# Substitutions in an antibody Fv modelled against a bacterial HPr family phosphocarrier protein

Target sequence: MNTRLTVNLNDFAKARKFSNETSKFLSEIDVIRGRYVVDGKSALGILTIDLSKPVDVEIHSSDPYEIKRFNDIMGEFV

Starting antibody Fv: VH: QVQLVQSGAEVKKPGSSVKVSCKASGYTFTGDIVNWVRQAPGQGLEWMGWIIPLYGVAYYNPKFKGRVTITADKSTSTAYMELSSLRSEDTAVYYCARMNYHKGMVYWGQGTTVTVSS VL: DIVMTQSPDSLAVSLGERATINCRSSQSLLGSKGINRLEWYQQKPGQPPKLLIYKASTRASGVPDRFSGSGSGTDFTLTISSLQAEDVAVYYCFHTYNDLQTFGGGTKVEIK

Co-folded model of the target and the binder:
């Protein structure tokens, strides 16, 4: 189970659904393009990134159950 | 030198529509957010919505219930806000503002006065 | 929807004295990396608003040191440590925590 995944948010509906799902986690989630990092729970921040290419998502958690749920939920966007 | 220049003042009848423009210069019209904010006489600031011109994606304050449409034209670096079914309560100064996601609304247009009177 | 409540509605402060403005959100504005998505704006009569503070406590470029922001989560404060004549304005808090953004009702600051 991974704390960092590469996801495809290449349309508005995916990006909004993604932020709705990430907002359900207690731990911080980052969306990352190179050195540019935005709050992964913020649809607004995510949409400032060029989403025509995949981005990384990372959860800052050490809880195995939360990390499992993260992997399960993010699978839709991989 | 970033500038946002808005269209001129408007006087409108109830039931009509108004379209306010916001032309940007001195920066690339992509990657940032354009907010629309209004202020009725003697009242506070009211957020109307935003657009991300890169995607043409807009989000609206539900208070306006589909009366507001926000668009952008990347080729002219111009954002637009159209408010329909005007009421006297829509009399206000309308502002556009460029928002940097990490810093907020750093640049503001000069404001456009819209007066709705019968 | 996140409701932003400012207090007081107005206050009068003597020149050189401290002005304190409060803003409370109906839910936490604390986001990733401990960053609060809370901003303060100053508006003088006949002018557009001007950004003073972002991320709850970071002064925008060109804003004098007498302006400071503090607080986290749901409770935030704007402080003017030594009020100057040019600080007479209405001050607004504003959040960008989610898609829906909201201003507080504003606080008018006057000289006593």
């Amino acid at each position: 189970m991974n704390t960092r995944l590469t996801v495809n948010l290449n349309d508005f509906a995916k990006a909004r659904k993604f932020s709705n799902e990430t907002s359900k986690f207690l731990s911080e989630i980052d969306v990352i393009r190179g050195r540019y990092v935005v709050d992964g729970k913020s649809a607004l921040g995510i949409l400032t990134i060029d989403l025509s290419k995949p981005v990384d998502v990372e959860i800052h958690s050490s809880d195995p159950y939360e990390i499992k749920r993260f992997n399960d939920i993010m699978g839709e966007f991989v | 030198q970033v500038q946002l220049v808005q269209s001129g003042a408007e006087v409108k009848k109830p039931g009509s529509s108004v379209k306010v423009s916001c032309k940007a210069s001195g920066y690339t019209f992509t990657g940032d957010i354009v907010n629309w904010v209004r202020q009725a006489p003697g009242q506070g600031l009211e957020w109307m919505g935003w657009i991300i011109p890169l995607y043409g994606v807009a989000y609206y304050n539900p208070k306006f219930k589909g009366r507001v449409t926000i668009t952008a034209d990347k080729s002219t670096s111009t954002a637009y806000m159209e408010l329909s079914s005007l009421r006297s309560e829509d009399t206000a100064v309308y502002y556009c503002a460029r928002m940097n996601y990490h810093k907020g609304m750093v640049y503001w247009g000069q404001g456009t006065t819209v007066t709705v009177s019968s | 929807d996140i409701v932003m409540t400012q207090s007081p509605d107005s206050l009068a402060v003597s020149l050189g004295e401290r002005a304190t403005i409060n803003c409370r959100s109906s839910q936490s504005l604390l986001g990733s990396k401990g960053i609060n998505r809370l901003e303060w704006y100053q508006q003088k009569p006949g002018q557009p608003p001007k950004l003073l503070i972002y991320k709850a406590s970071t002064r925008a470029s060109g804003v004098p040191d007498r302006f400071s922001g503090s607080g986290s989560g749901t409770d935030f404060t704007l402080t003017i440590s030594s009020l100057q004549a040019e600080d007479v304005a209405v001050y607004y808090c504003f959040h960008t925590y989610n898609d829906l953004q909201t201003f507080g009702g504003g606080t008018k600051v006057e000289i006593k």

The site comprised a largely hydrophobic helical patch of the target (L44, G45, L47 and T48), strands bearing Y36, V38 and the acidic D30 and D39, and neighbouring residues including F12 and R16. Heavy I33, W50, I52 and Y101 covered the patch, while light CDR-L1 faced the acidic residues. Numbering runs sequentially along each chain rather than following an antibody scheme, and antibody residues are marked heavy or light.

All structures and changes in binding described here came from computation, and none was measured. Each mutant was compared with the incumbent, the best design up to that point.

## Heavy CDR-H1 and CDR-H2

Heavy G31L/Y55L was predicted to diminish binding sharply, and the starting design remained the incumbent. Heavy G31 had only grazed target T48, whereas heavy Y55 had packed against target L47 and hydrogen-bonded to the backbone of I49 and L51. The mutant could not be placed reliably on the target. Leucine cannot make the tyrosine's side-chain hydrogen bonds and might be crowded where glycine had been, but the two effects could not be separated.

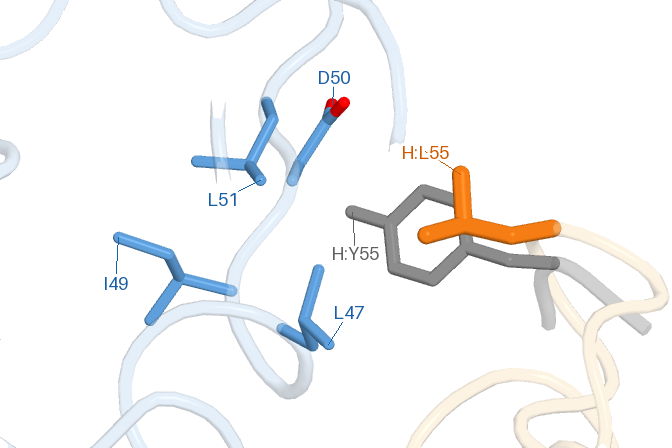
Heavy Y55L near target L47, I49, D50 and L51, with the old side chain in gray, the new one in orange and target residues in blue. Only one of the repeated predictions is pictured each time, with dashes for its possible hydrogen bonds; a bond that most other predictions lack is treated as absent in the text.

Computed binding also went down with heavy Y55L/Y59E, which was discarded. This mutant replaced both heavy Y55 and the tyrosine that had rested against target R16, and its binding mode was uncertain. Glutamate might have paired with that arginine, but no net benefit appeared. The smaller loss than with heavy G31L/Y55L suggested that G31L was more costly than Y59E.

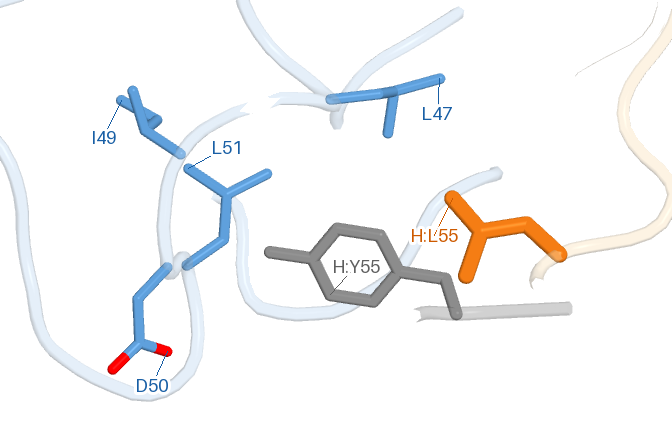
Heavy Y55L beside target L47 and the I49 to L51 loop.

## Around target R16

Light D99E left computed binding essentially unchanged and was not retained. The aspartate had formed a salt bridge with target R16; the longer glutamate lost it and merely brushed A43 and L44. Elsewhere, heavy Y55 gained a contact with target L51. The salt bridge therefore seemed dispensable, or at least easily compensated.

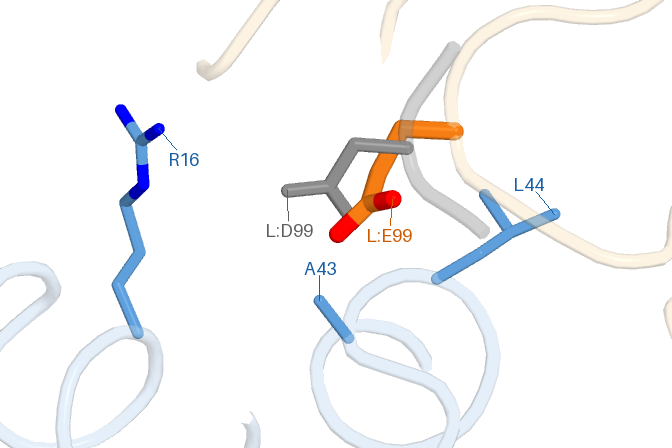
Light D99E with target R16, A43 and L44.

Heavy Y59L likewise made little difference to predicted binding and was set aside. Leucine scarcely reached target R16, against which the tyrosine had packed, and heavy H102 lost its packing against target Y36. Together with light D99E, this suggested that R16 contributed little.

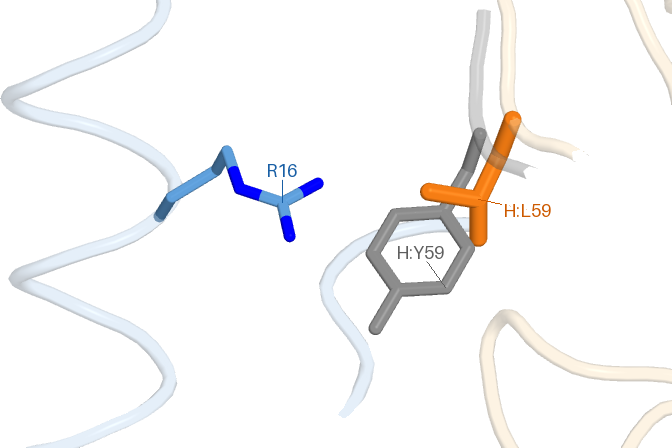
Heavy Y59L next to target R16.

## The target strands

With heavy H102E, computed binding went down, so the incumbent stood. The histidine in CDR-H3 had lain against target Y36, and no dependable pose emerged for the glutamate. That contact had disappeared without penalty in the previous mutant, so a negative charge near the target's acidic strands may have mattered more than the missing ring.

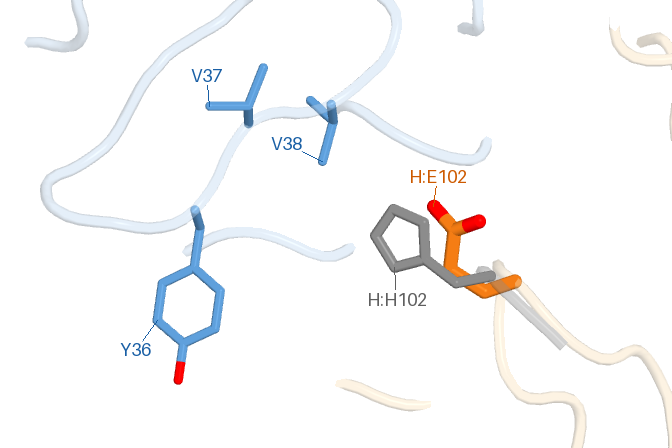
Heavy H102E alongside target Y36, V37 and V38.

Light K33N was predicted to diminish binding and was dropped. The lysine had made a salt bridge with target D30 and a backbone hydrogen bond with E28. The mutant's placement was unresolved, but asparagine is shorter and neutral, so loss of the charge pair was a plausible cause.

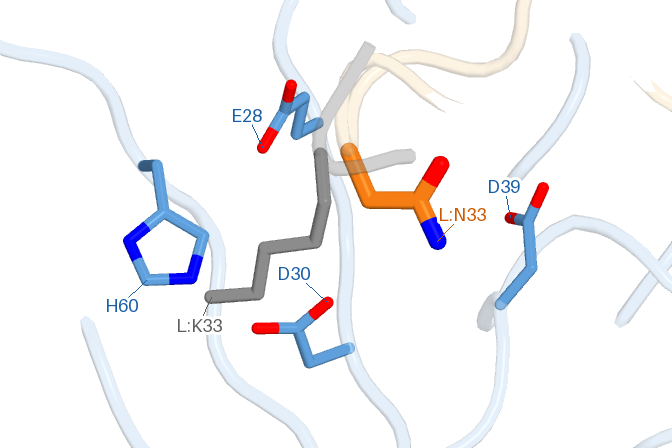
Light K33N, overlaid on the earlier design's pose, with target E28, D30, D39 and H60.

## Heavy CDR-H2 at target F12 and L47

For heavy V57I, computed binding held roughly level, and valine was kept. Isoleucine preserved the packing against target F12 and reached L47 as well. Meanwhile light S32 gained a contact with target E28 but lost its hydrogen bond to D30. The extra methyl group was accommodated without evident net gain.

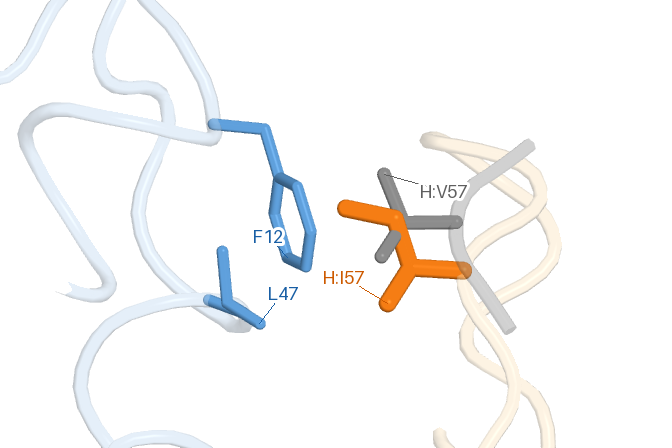
Heavy V57I with target F12 and L47.

Heavy Y55A had no appreciable effect on predicted binding and did not displace the incumbent. Alanine gave up the hydrogen bonds to target I49 and L51 and retained only a glancing contact with L47. Heavy I52 picked up target T48, and light S32 again lost its bond to D30. The tyrosine's contacts thus appeared inessential. The earlier losses with heavy Y55L may have arisen from the accompanying substitutions or from leucine's particular shape.

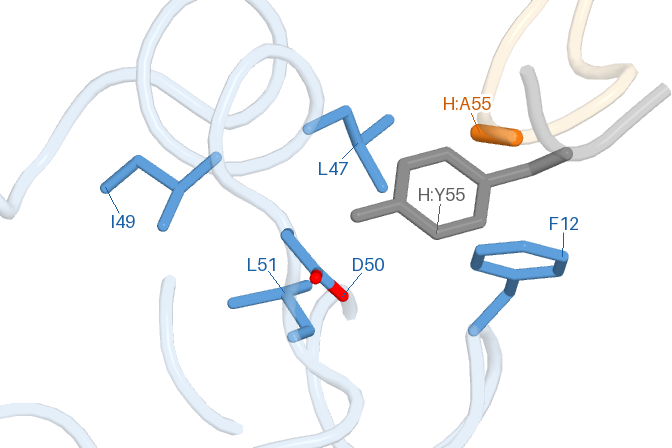
Heavy Y55A with target F12, L47, I49, D50 and L51.

## Target D39 and the helical patch

Computed binding went down with light S32D, which was not carried forward. The serine had hydrogen-bonded to target D30 and packed against D39. Although the mutant gave no trustworthy pose, repulsion among three carboxylates was a likely explanation, since the hydrogen bond itself had been lost harmlessly in other mutants.

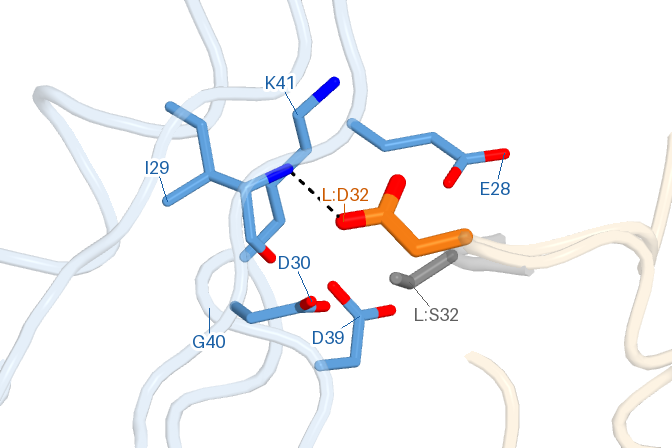
Light S32D near target E28, I29, D30, D39, G40 and K41.

Heavy Y101N was predicted to diminish binding greatly, leaving the incumbent in place. The tyrosine had packed against target V38, L44 and G45, where glycine's lack of a side chain would leave room for a flat ring. With asparagine, the complex could not be modelled with confidence. A small polar residue presumably failed to cover this hydrophobic surface.

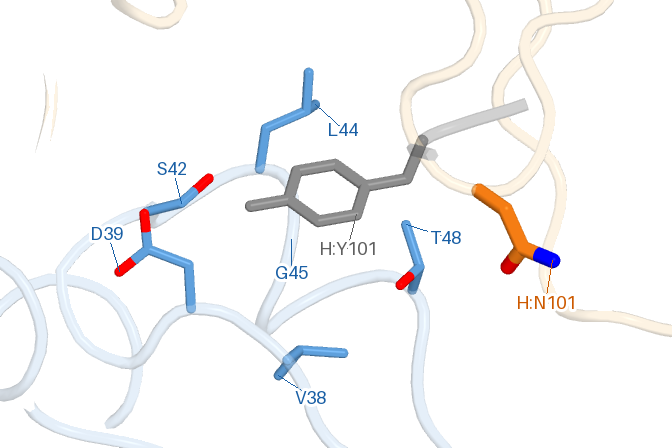
Heavy Y101N with target V38, D39, S42, L44, G45 and T48.

The combination of heavy Y101W and light S32P lowered computed binding and was also discarded. It altered both the ring over the helical patch and the serine beside target D30 and D39, and left the pose in doubt. Tryptophan may have been too large, or proline may have distorted CDR-L1; neither was tested alone.

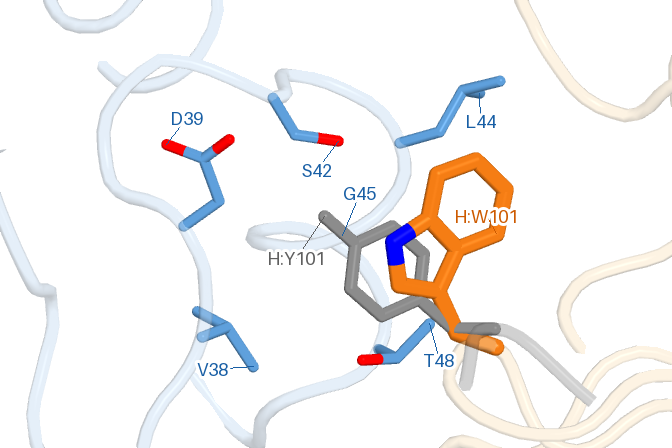
Heavy Y101W with target V38, D39, S42, L44, G45 and T48.

When heavy Y101E accompanied light S32P, computed binding went down steeply, and the starting design remained the incumbent. Again no reliable pose was obtained. Because this mutant and the previous one shared the proline, their difference showed that glutamate was less favored than tryptophan at heavy 101. A carboxylate would probably be poorly suited both to the hydrophobic patch and to nearby target D39.

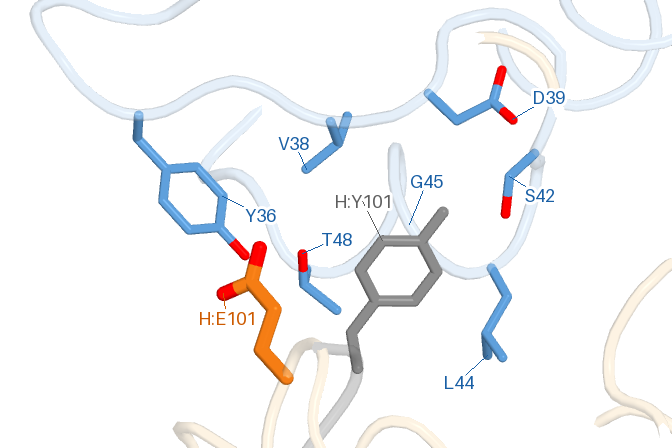
Heavy Y101E, superposed on the earlier design's pose, with target Y36, V38, D39, S42, L44, G45 and T48.

## CDR-H2 and the light-chain loops

Heavy L54R was predicted to boost binding and became the incumbent. The leucine had made no consistent contact with the target, whereas arginine hydrogen-bonded to the backbone of target T48 and packed against D50. Its length apparently brought an idle position within reach of the end of the helix. The positive charge may also have suited D50, although no salt bridge was seen.

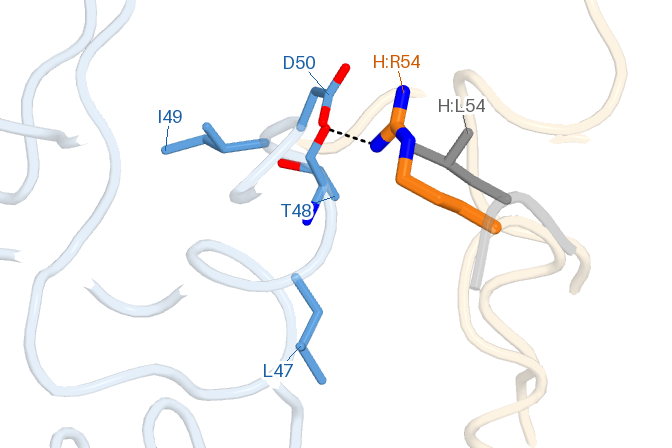
Heavy L54R with target L47, T48, I49 and D50.

Added to that incumbent, light K33R made computed binding go up and was retained. Arginine preserved the salt bridge with target D30 and the backbone hydrogen bond with E28, and added packing against D30 and V37. Its broad guanidinium group probably covered the strands better than lysine's amine did. Along with light K33N, this pointed to a preference for a long, positively charged side chain.

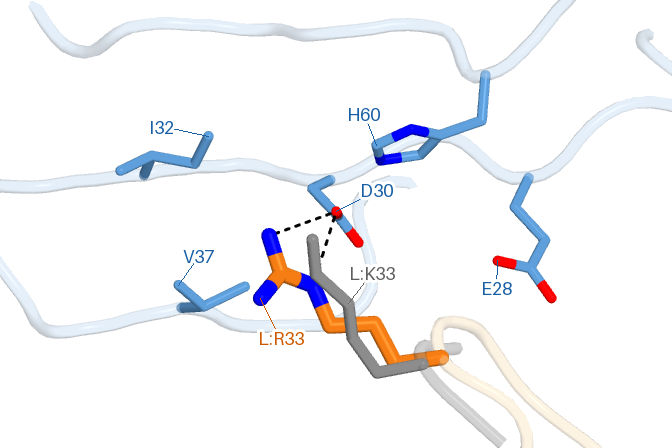
Light K33R with target E28, D30, I32, V37 and H60.

Light T96S/Q101L, made on the design carrying both arginines, was predicted to boost binding and became the incumbent. Light T96 had lacked a stable target contact, and the serine only skimmed target L44; at light 101, glutamine and leucine both made marginal contact with L44. These contacts did not explain the gain, and neither substitution could be credited separately.

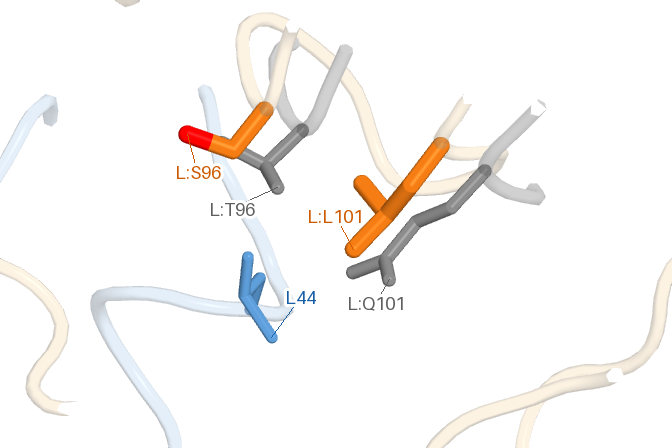
Light T96S and Q101L near target L44.

## The resulting interface

The best design combined heavy L54R with light K33R/T96S/Q101L. Its computed binding was far above that of the starting design, and its interface was predicted with moderate confidence.

Final antibody Fv: VH: QVQLVQSGAEVKKPGSSVKVSCKASGYTFTGDIVNWVRQAPGQGLEWMGWIIPRYGVAYYNPKFKGRVTITADKSTSTAYMELSSLRSEDTAVYYCARMNYHKGMVYWGQGTTVTVSS VL: DIVMTQSPDSLAVSLGERATINCRSSQSLLGSRGINRLEWYQQKPGQPPKLLIYKASTRASGVPDRFSGSGSGTDFTLTISSLQAEDVAVYYCFHSYNDLLTFGGGTKVEIK

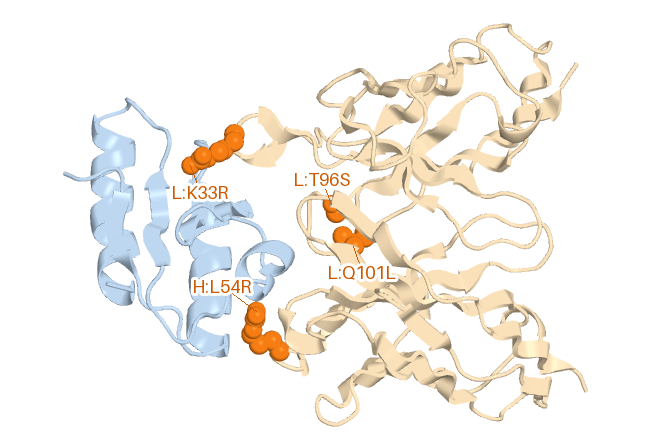
The whole final complex, with the target in pale blue, the antibody in pale orange and side chains that differ from the start as orange spheres.

Relative to the start, heavy Y101 and H102 had gained hydrogen bonds to the backbone of target D39 and V37, respectively. Light D99 now bonded to the backbone of target A43 and L44, and R16 had left the interface.

Overall, the predictions favored hydrophobic coverage of the helical patch, flanked by positive charge. Heavy 101 called for an aromatic ring, with tyrosine in the best design, over target V38, L44 and G45. Heavy I33, W50 and I52 covered the rest of the patch but were never varied. Arginine was favored at light 33, facing target D30, and at heavy 54, facing T48 and D50. Serine at light 32 and histidine at heavy 102 were worth keeping, as was the light S96/L101 pair, while heavy 55, 57 and 59 and light 99 each tolerated a substitution. The predictions argued against acidic residues at light 32 and heavy 101 or 102, a small polar residue at heavy 101, loss of the long cation at light 33 and, less certainly, leucine at heavy 31.